A glutamate stood out in this site, the only acidic residue on a largely hydrophobic patch of strands and loops. The target was a glyoxalase/bleomycin resistance protein/dioxygenase family protein from Protochlamydia, and the binder was a nanobody. All structures and outcomes here were computed, so every change in binding is a prediction that no experiment has measured.

Target: MFNSSMSHLILFVNNPEESAAFYAGLFGYQPVERSPTFVLFALPNGVMLGLWSKHTARPSVQVLGGGTEMCFAEESDDRVDALFHQWQDLGIPMTLAPVAMDGMSRTFVALDPDGHRIRIFCMEKEA

Starting nanobody: QVQLQESGGGLVQAGGSLRLSCAVSGSTSGIYRLDWYRQAPGKQRELVASLLLDFLPTYADSVKGRFTITRDNAKNTVYLQMNSLKPEDTAVYYCHARQVAREGTPDTADYWGQGTQVTVSS

A model of the two together, with the target as the first chain:
Amino acid sequence: MFNSSMSHLILFVNNPEESAAFYAGLFGYQPVERSPTFVLFALPNGVMLGLWSKHTARPSVQVLGGGTEMCFAEESDDRVDALFHQWQDLGIPMTLAPVAMDGMSRTFVALDPDGHRIRIFCMEKEA
Amino acid sequence: QVQLQESGGGLVQAGGSLRLSCAVSGSTSGIYRLDWYRQAPGKQRELVASLLLDFLPTYADSVKGRFTITRDNAKNTVYLQMNSLKPEDTAVYYCHARQVAREGTPDTADYWGQGTQVTVSS
Repeated sequence: MFNSSMSHLILFVNNPEESAAFYAGLFGYQPVERSPTFVLFALPNGVMLGLWSKHTARPSVQVLGGGTEMCFAEESDDRVDALFHQWQDLGIPMTLAPVAMDGMSRTFVALDPDGHRIRIFCMEKEA
Repeated sequence: QVQLQESGGGLVQAGGSLRLSCAVSGSTSGIYRLDWYRQAPGKQRELVASLLLDFLPTYADSVKGRFTITRDNAKNTVYLQMNSLKPEDTAVYYCHARQVAREGTPDTADYWGQGTQVTVSS
């Protein structure tokens, strides 16, 4: 039987050191492994986020960001707005400013240096 | 805790081959790096081969092309295949694992085996 408990997600990036600085700034902690070709973050829930150089990746990679999103839930609309302003002040590009949509009471989407999408959201509460 | 047990060391002639094994047991969830180190008499312990996330191997320059690190997931065992052995490969070889805590602030722990002696005669 296929084990669907994902151990890690790998993003292919142009420059792992640049991406390491970006994600360390977002997360507020440092990666557990760091090299010119590969960076590894341990997320608090046990999933690992790998950043692998497109220049050394096997098999080779032709496309970077744009086809997937990493989604992070927040506790409230106010928390979503606070993060948006913090990230905007850091100069992080946004492809969606905070808005209510699709069952989310508040959400925005940012881009990392390679165009990987990062969604911050709060779900609408029932009743 | 993680427990590591090396085996497969011994005496071998220069130019020969040897395969080391490291049995990994205990609380293995969160192990993300498995390595072989070695320590020759009078020298500091040095990294020989590393396997990151079970698929990304790296090697010390002195062993590239001669040594191969692999893992057998079914047996929970890490191997070091050593070919074209030289007298300067003589050392105690150590298995090493690095594990991350699954919850809270990321932190790492290191675990070492007892070591296995490899002796390469000229």

Numbering runs sequentially along each chain rather than by an antibody scheme. At the start, the glutamate, target E33, formed salt bridges with binder R33 in CDR1 and R98 in CDR3, and a hydrogen bond with binder Y32. CDR2 covered target H8, I10, F38, L40 and W52, while CDR3 reached target Y29, V32, A42 and M48. Each round mutated the baseline, the best nanobody up to that point.

## Round 1: CDR1 and CDR3

Y32N+T108F had a strongly negative predicted effect. Binder Y32 had lain against target V32, E33, L40 and M48, and binder T108 against target V32. The variant could not be placed with confidence, so its contacts were unknown. Asparagine can form hydrogen bonds but lacks tyrosine's reach and broad ring, and phenylalanine may have crowded the space threonine had filled.

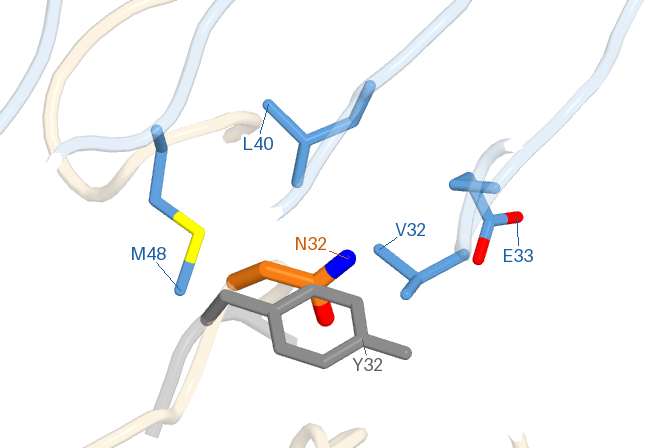
Y32N beside target V32, E33, L40 and M48, with the old side chain gray, the new one orange and the target's residues blue. Dashes in these pictures mark polar contacts in a single prediction; the text counts only contacts that most of the models share.

## Round 2: CDR2

With L52N+F55D, the nanobody was expected to be a much weaker binder. Its L52 had rested on target F38, and its F55 on target I10 and W52. No reliable pose emerged. Polar and charged groups are costly to strip of water, and these nonpolar neighbors probably offered little in return.

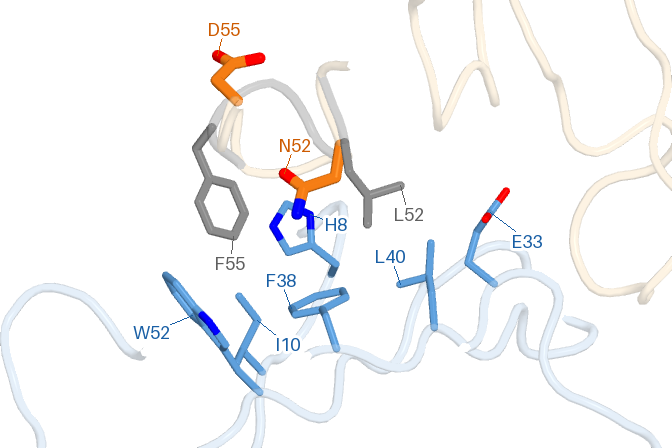
L52N+F55D laid onto the earlier design's pose, near target I10, F38 and W52.

## Round 3: CDR1 and CDR2

The predicted effect of R33K+P57T was positive. Binder K33 kept the salt bridge that arginine had made with target E33 and also packed against that glutamate. Binder position 57 made no lasting target contact as either proline or threonine. Closer packing or a change in backbone flexibility might have helped, but the two were not separated. The variant became the baseline.

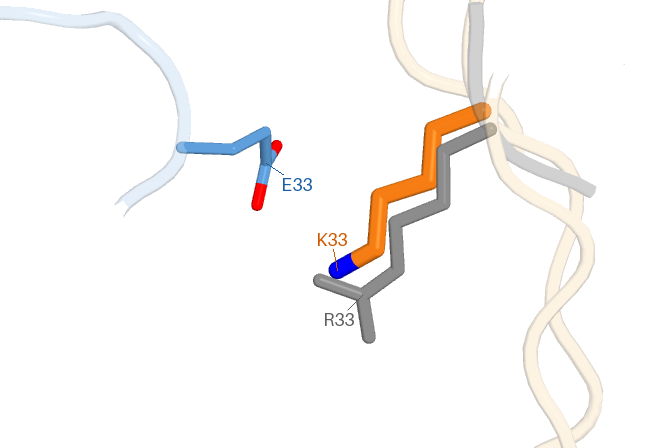
R33K beside target E33.

## Round 4: CDR1 and CDR2

Y32T+F55L was expected to be a far weaker binder. It removed the binder rings that had covered target V32, L40 and M48 on one side and I10 and W52 on the other, and its pose was uncertain. Threonine was probably too short to inherit tyrosine's hydrogen bond to target E33, while leucine remained nonpolar but offered no flat face.

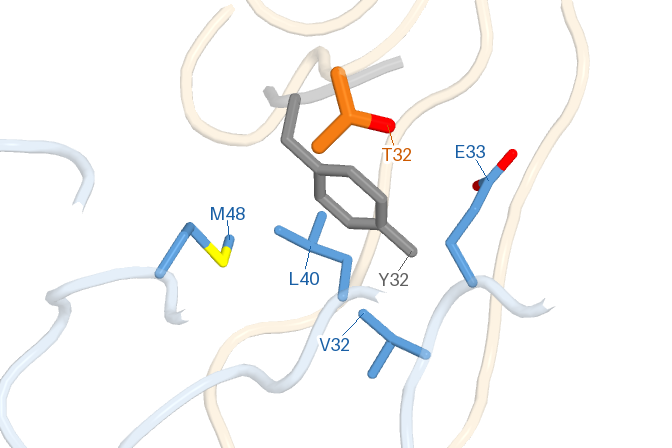
Y32T among target V32, E33, L40 and M48.

## Round 5: CDR1 and CDR3

For K33R+E103L, the predicted effect was strongly positive. The restored binder R33 kept the salt bridge to target E33 without lysine's extra packing. Binder E103 had only grazed target P44, whereas L103 settled against P44 and G46, a surface that plausibly suited a nonpolar side chain better than a carboxylate.

Elsewhere, binder G104 gained a backbone-to-backbone hydrogen bond with target A42, binder Y32 gained one to the backbone of target V32, and binder P106 moved from target Y29 to Q30. Much of the change centered on CDR3, although neither mutation was tested alone. Both were carried into the new baseline.

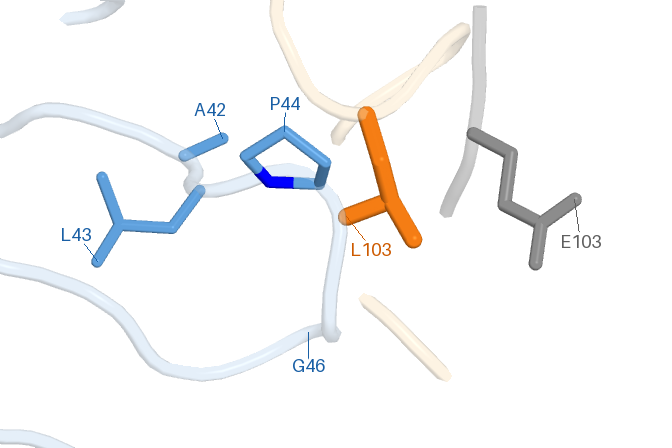
E103L near target A42, L43, P44 and G46, with the old binder laid onto the new pose.

## Round 6: CDR2 and CDR3

F55V+T105F+P106I had a large negative predicted effect. In this baseline, binder F55 touched target H8 and W52, binder T105 brushed target Y29, Q30, V32 and A42, and binder P106 leaned on target Q30. The variant had no dependable pose. Valine may have left a gap at CDR2, while added bulk and the loss of proline's rigidity could have reshaped CDR3.

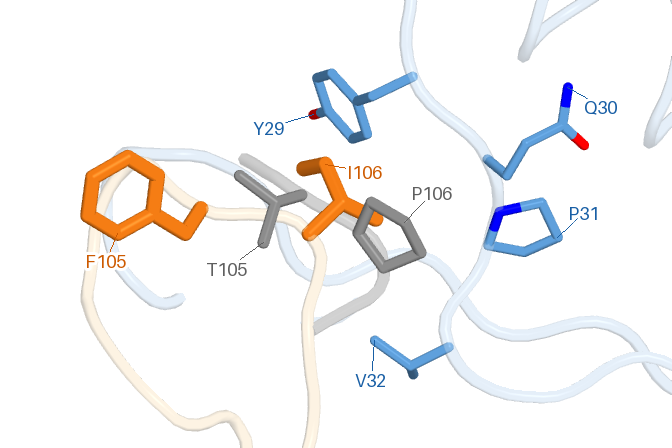
P106I and T105F laid onto the earlier design's pose, beside target Y29, Q30, P31 and V32.

## Round 7: CDR2

A much weaker binder was expected from L53Q+F55L. Binder L53 had packed against target H8, F38, L40 and M48. Glutamine lost M48, kept the others and added a hydrogen bond to H8. At binder position 55, leucine only skimmed target W52, where phenylalanine had engaged both H8 and W52. The new hydrogen bond apparently could not make up for the lost packing.

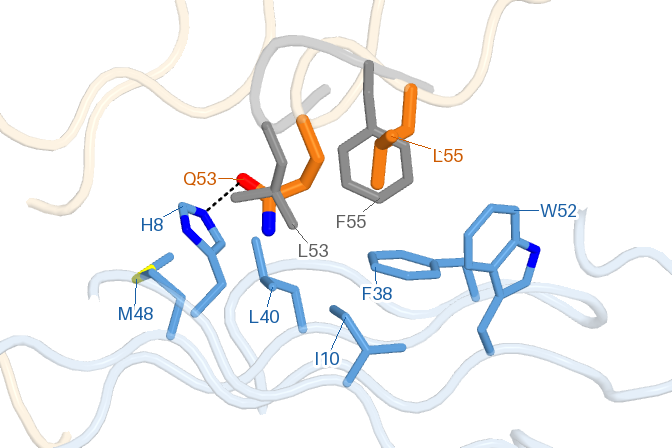
L53Q+F55L among target H8, I10, F38, L40, M48 and W52.

## Round 8: CDR2 and CDR3

The predicted effect of F55H+L56N+R98Y was sharply negative. Binder F55 and L56 had shared target W52, with L56 also touching target F38, and binder R98 had paired with target E33. The model could not settle on a pose. Histidine and asparagine made a nonpolar surface more polar, and tyrosine could not form a salt bridge, so any of the mutations might have contributed.

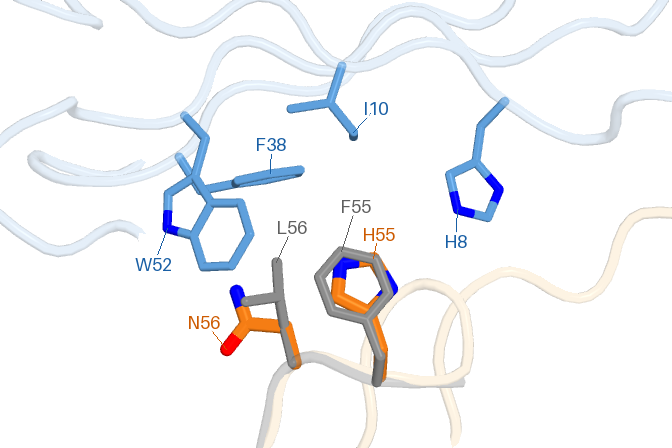
L56N and F55H laid onto the earlier design's pose, near target H8, I10, F38 and W52.

## Round 9: CDR1 and CDR2

Y32N+L53E was expected to be a much weaker binder. Binder Y32 and L53 had both covered target L40 and M48, and no trustworthy pose remained after their replacement. Besides removing the tyrosine ring, the pair introduced a negative charge where leucine had met target F38 and L40, which would probably be expensive to bury.

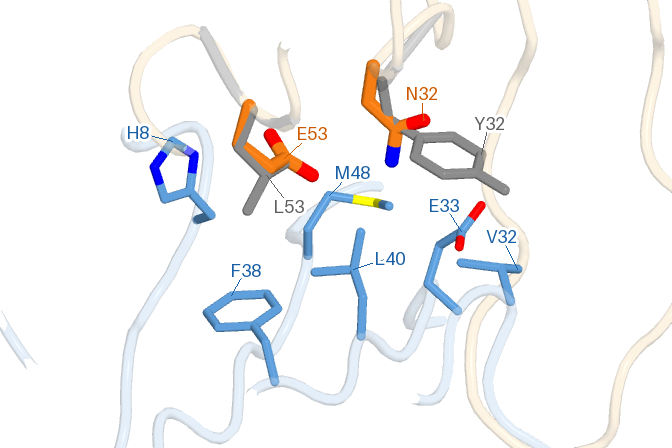
L53E+Y32N laid onto the earlier design's pose, among target H8, V32, E33, F38, L40 and M48.

## Round 10: CDR1 and CDR3

Y32H+V100G also had a strongly negative predicted effect. Binder V100 had packed against target A42 and M48, and binder Y32 had touched M48 too. The new arrangement was uncertain. Histidine's smaller ring may not have combined that packing with a hydrogen bond to target E33, and glycine left no side chain to fill valine's place.

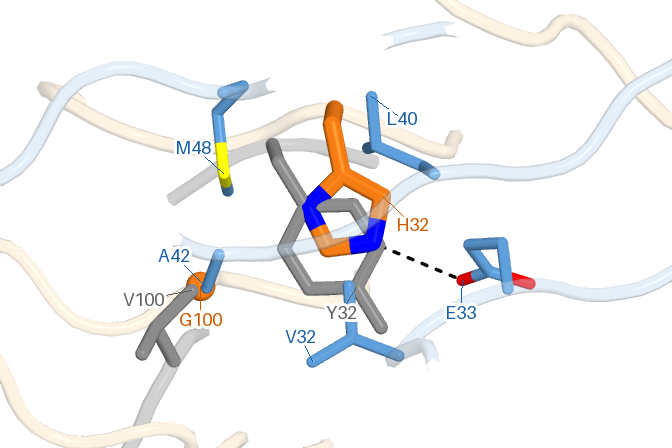
Y32H+V100G beside target V32, E33, L40, A42 and M48.

## Round 11: CDR2 and CDR3

With L52D+L53R+V100A, a far weaker binder was expected. The binder's leucines had both touched target F38, and its V100 had met target A42 and M48. No convincing pose was found. Charges on the hydrophobic strands were a likely burden, and alanine offered less packing surface than valine.

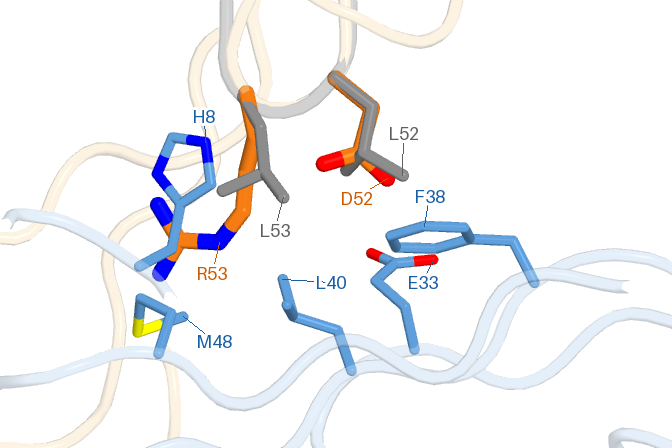
L53R and L52D laid onto the earlier design's pose, near target H8, E33, F38, L40 and M48.

## Round 12: CDR2 and CDR3

L53Q+L56Y+T105L gave a strongly negative predicted effect. Binder L53 and L56 had flanked target F38, while binder T105 had made only glancing contacts. Unlike the L53Q variant of round 7, this one lacked a credible pose. Tyrosine may have been too large beside target F38 and W52, though the CDR3 leucine could also have interfered.

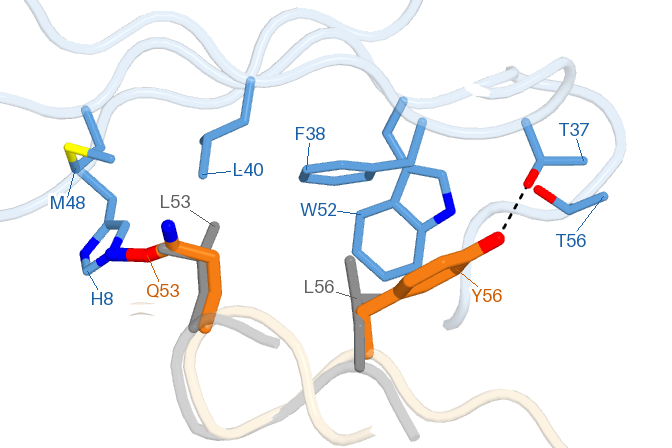
L53Q and L56Y near target H8, F38, L40, M48 and W52.

## Round 13: CDR2 and CDR3

F55V+T105I was expected to be a much weaker binder, and its placement was unresolved. Valine probably could not span target H8 and W52 as binder F55 had. The result echoed round 6 with binder P106 now intact, but both rounds also put a larger nonpolar residue at binder position 105, so F55V could not be singled out.

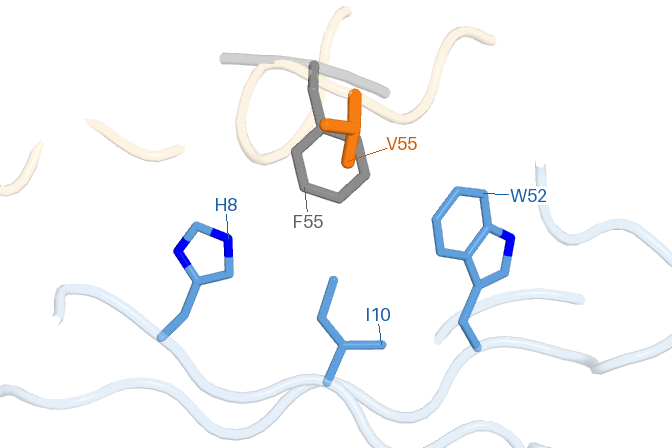
F55V beside target H8, I10 and W52.

## Round 14: CDR2 and CDR3

For T58D+R102K+L103W, the predicted effect was positive. Binder positions 58 and 102 had no persistent target contact before or after. Binder W103 kept leucine's contacts with target P44 and G46 and extended to A42, L43 and M48, while binder V100 lost M48. The broad indole ring plausibly covered this patch more fully, though the accompanying mutations may have contributed indirectly. All three entered the baseline.

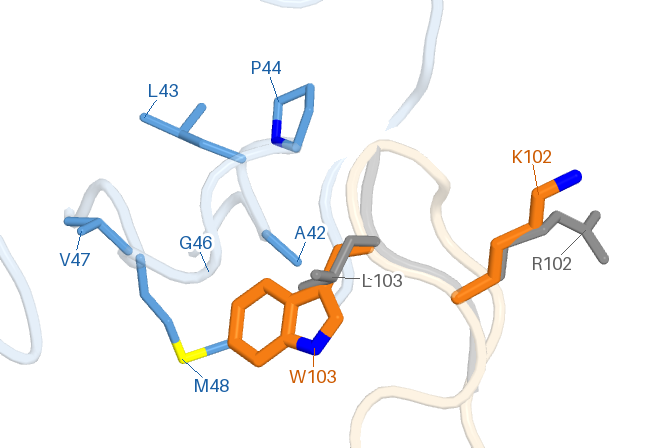
L103W and R102K near target A42, L43, P44, G46, V47 and M48.

## Round 15: CDR2 and CDR3

L53T+T105N had a negative predicted effect. Binder T53 still touched target H8, F38 and L40, and binder N105 brushed the same target residues as threonine had. Binder L52 gained contact with target E33, while binder F55, which lay against target I10 in this baseline, lost that contact. A smaller residue at 53 may have shifted CDR2, but the contacts explained the decline only in part. The baseline stayed unchanged.

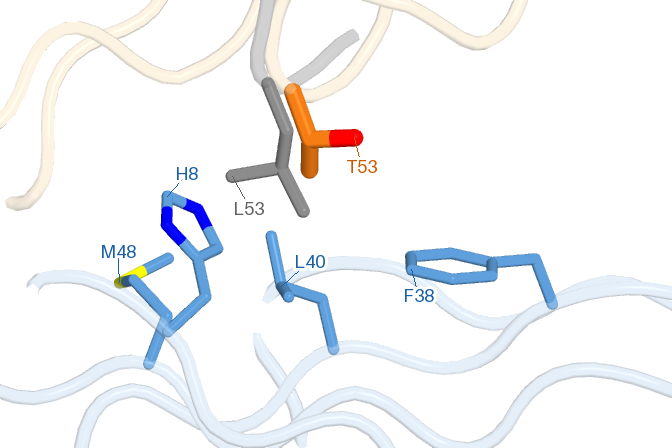
L53T among target H8, F38, L40 and M48.

## The final design and the site

The round 14 design was the best overall. It differed from the start by P57T+T58D+R102K+E103W, had a confidently modelled interface and was expected to be a much stronger binder.

Final nanobody: QVQLQESGGGLVQAGGSLRLSCAVSGSTSGIYRLDWYRQAPGKQRELVASLLLDFLTDYADSVKGRFTITRDNAKNTVYLQMNSLKPEDTAVYYCHARQVAKWGTPDTADYWGQGTQVTVSS

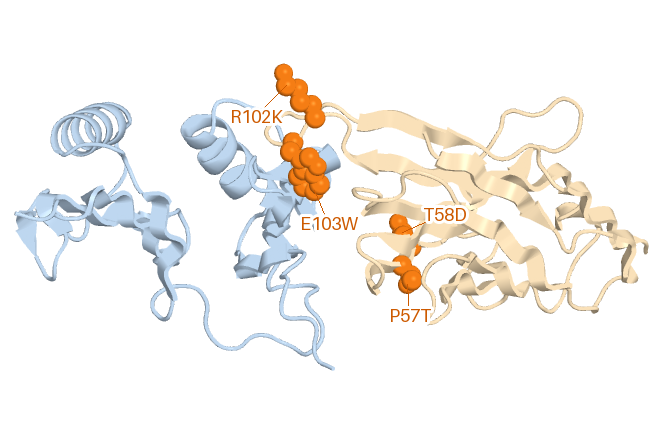
The final complex, with the target pale blue, the binder pale orange and the side chains that differ from the start as orange spheres.

Around target E33, the predictions favored tyrosine at binder position 32, combining a hydrogen bond with packing on target V32, L40 and M48, and positive charges at binder positions 33 and 98. Arginine and lysine both made the salt bridge from position 33. Over target H8, I10, F38, L40 and W52, they favored binder leucines at 52, 53 and 56 and phenylalanine at 55.

In CDR3, they favored a large nonpolar side chain at 103, with tryptophan covering the most of the target's A42 to M48 stretch. Binder V100 and the backbone of G104 engaged target A42, and binder P106 and T108 rested on target Q30 and V32.

The changes to avoid were shrinking binder Y32, F55 or V100 and putting polar or charged residues into the hydrophobic face of CDR2. No variant that replaced binder T105 improved either. Because every round combined mutations, the evidence for these patterns was firmer than that for any single substitution.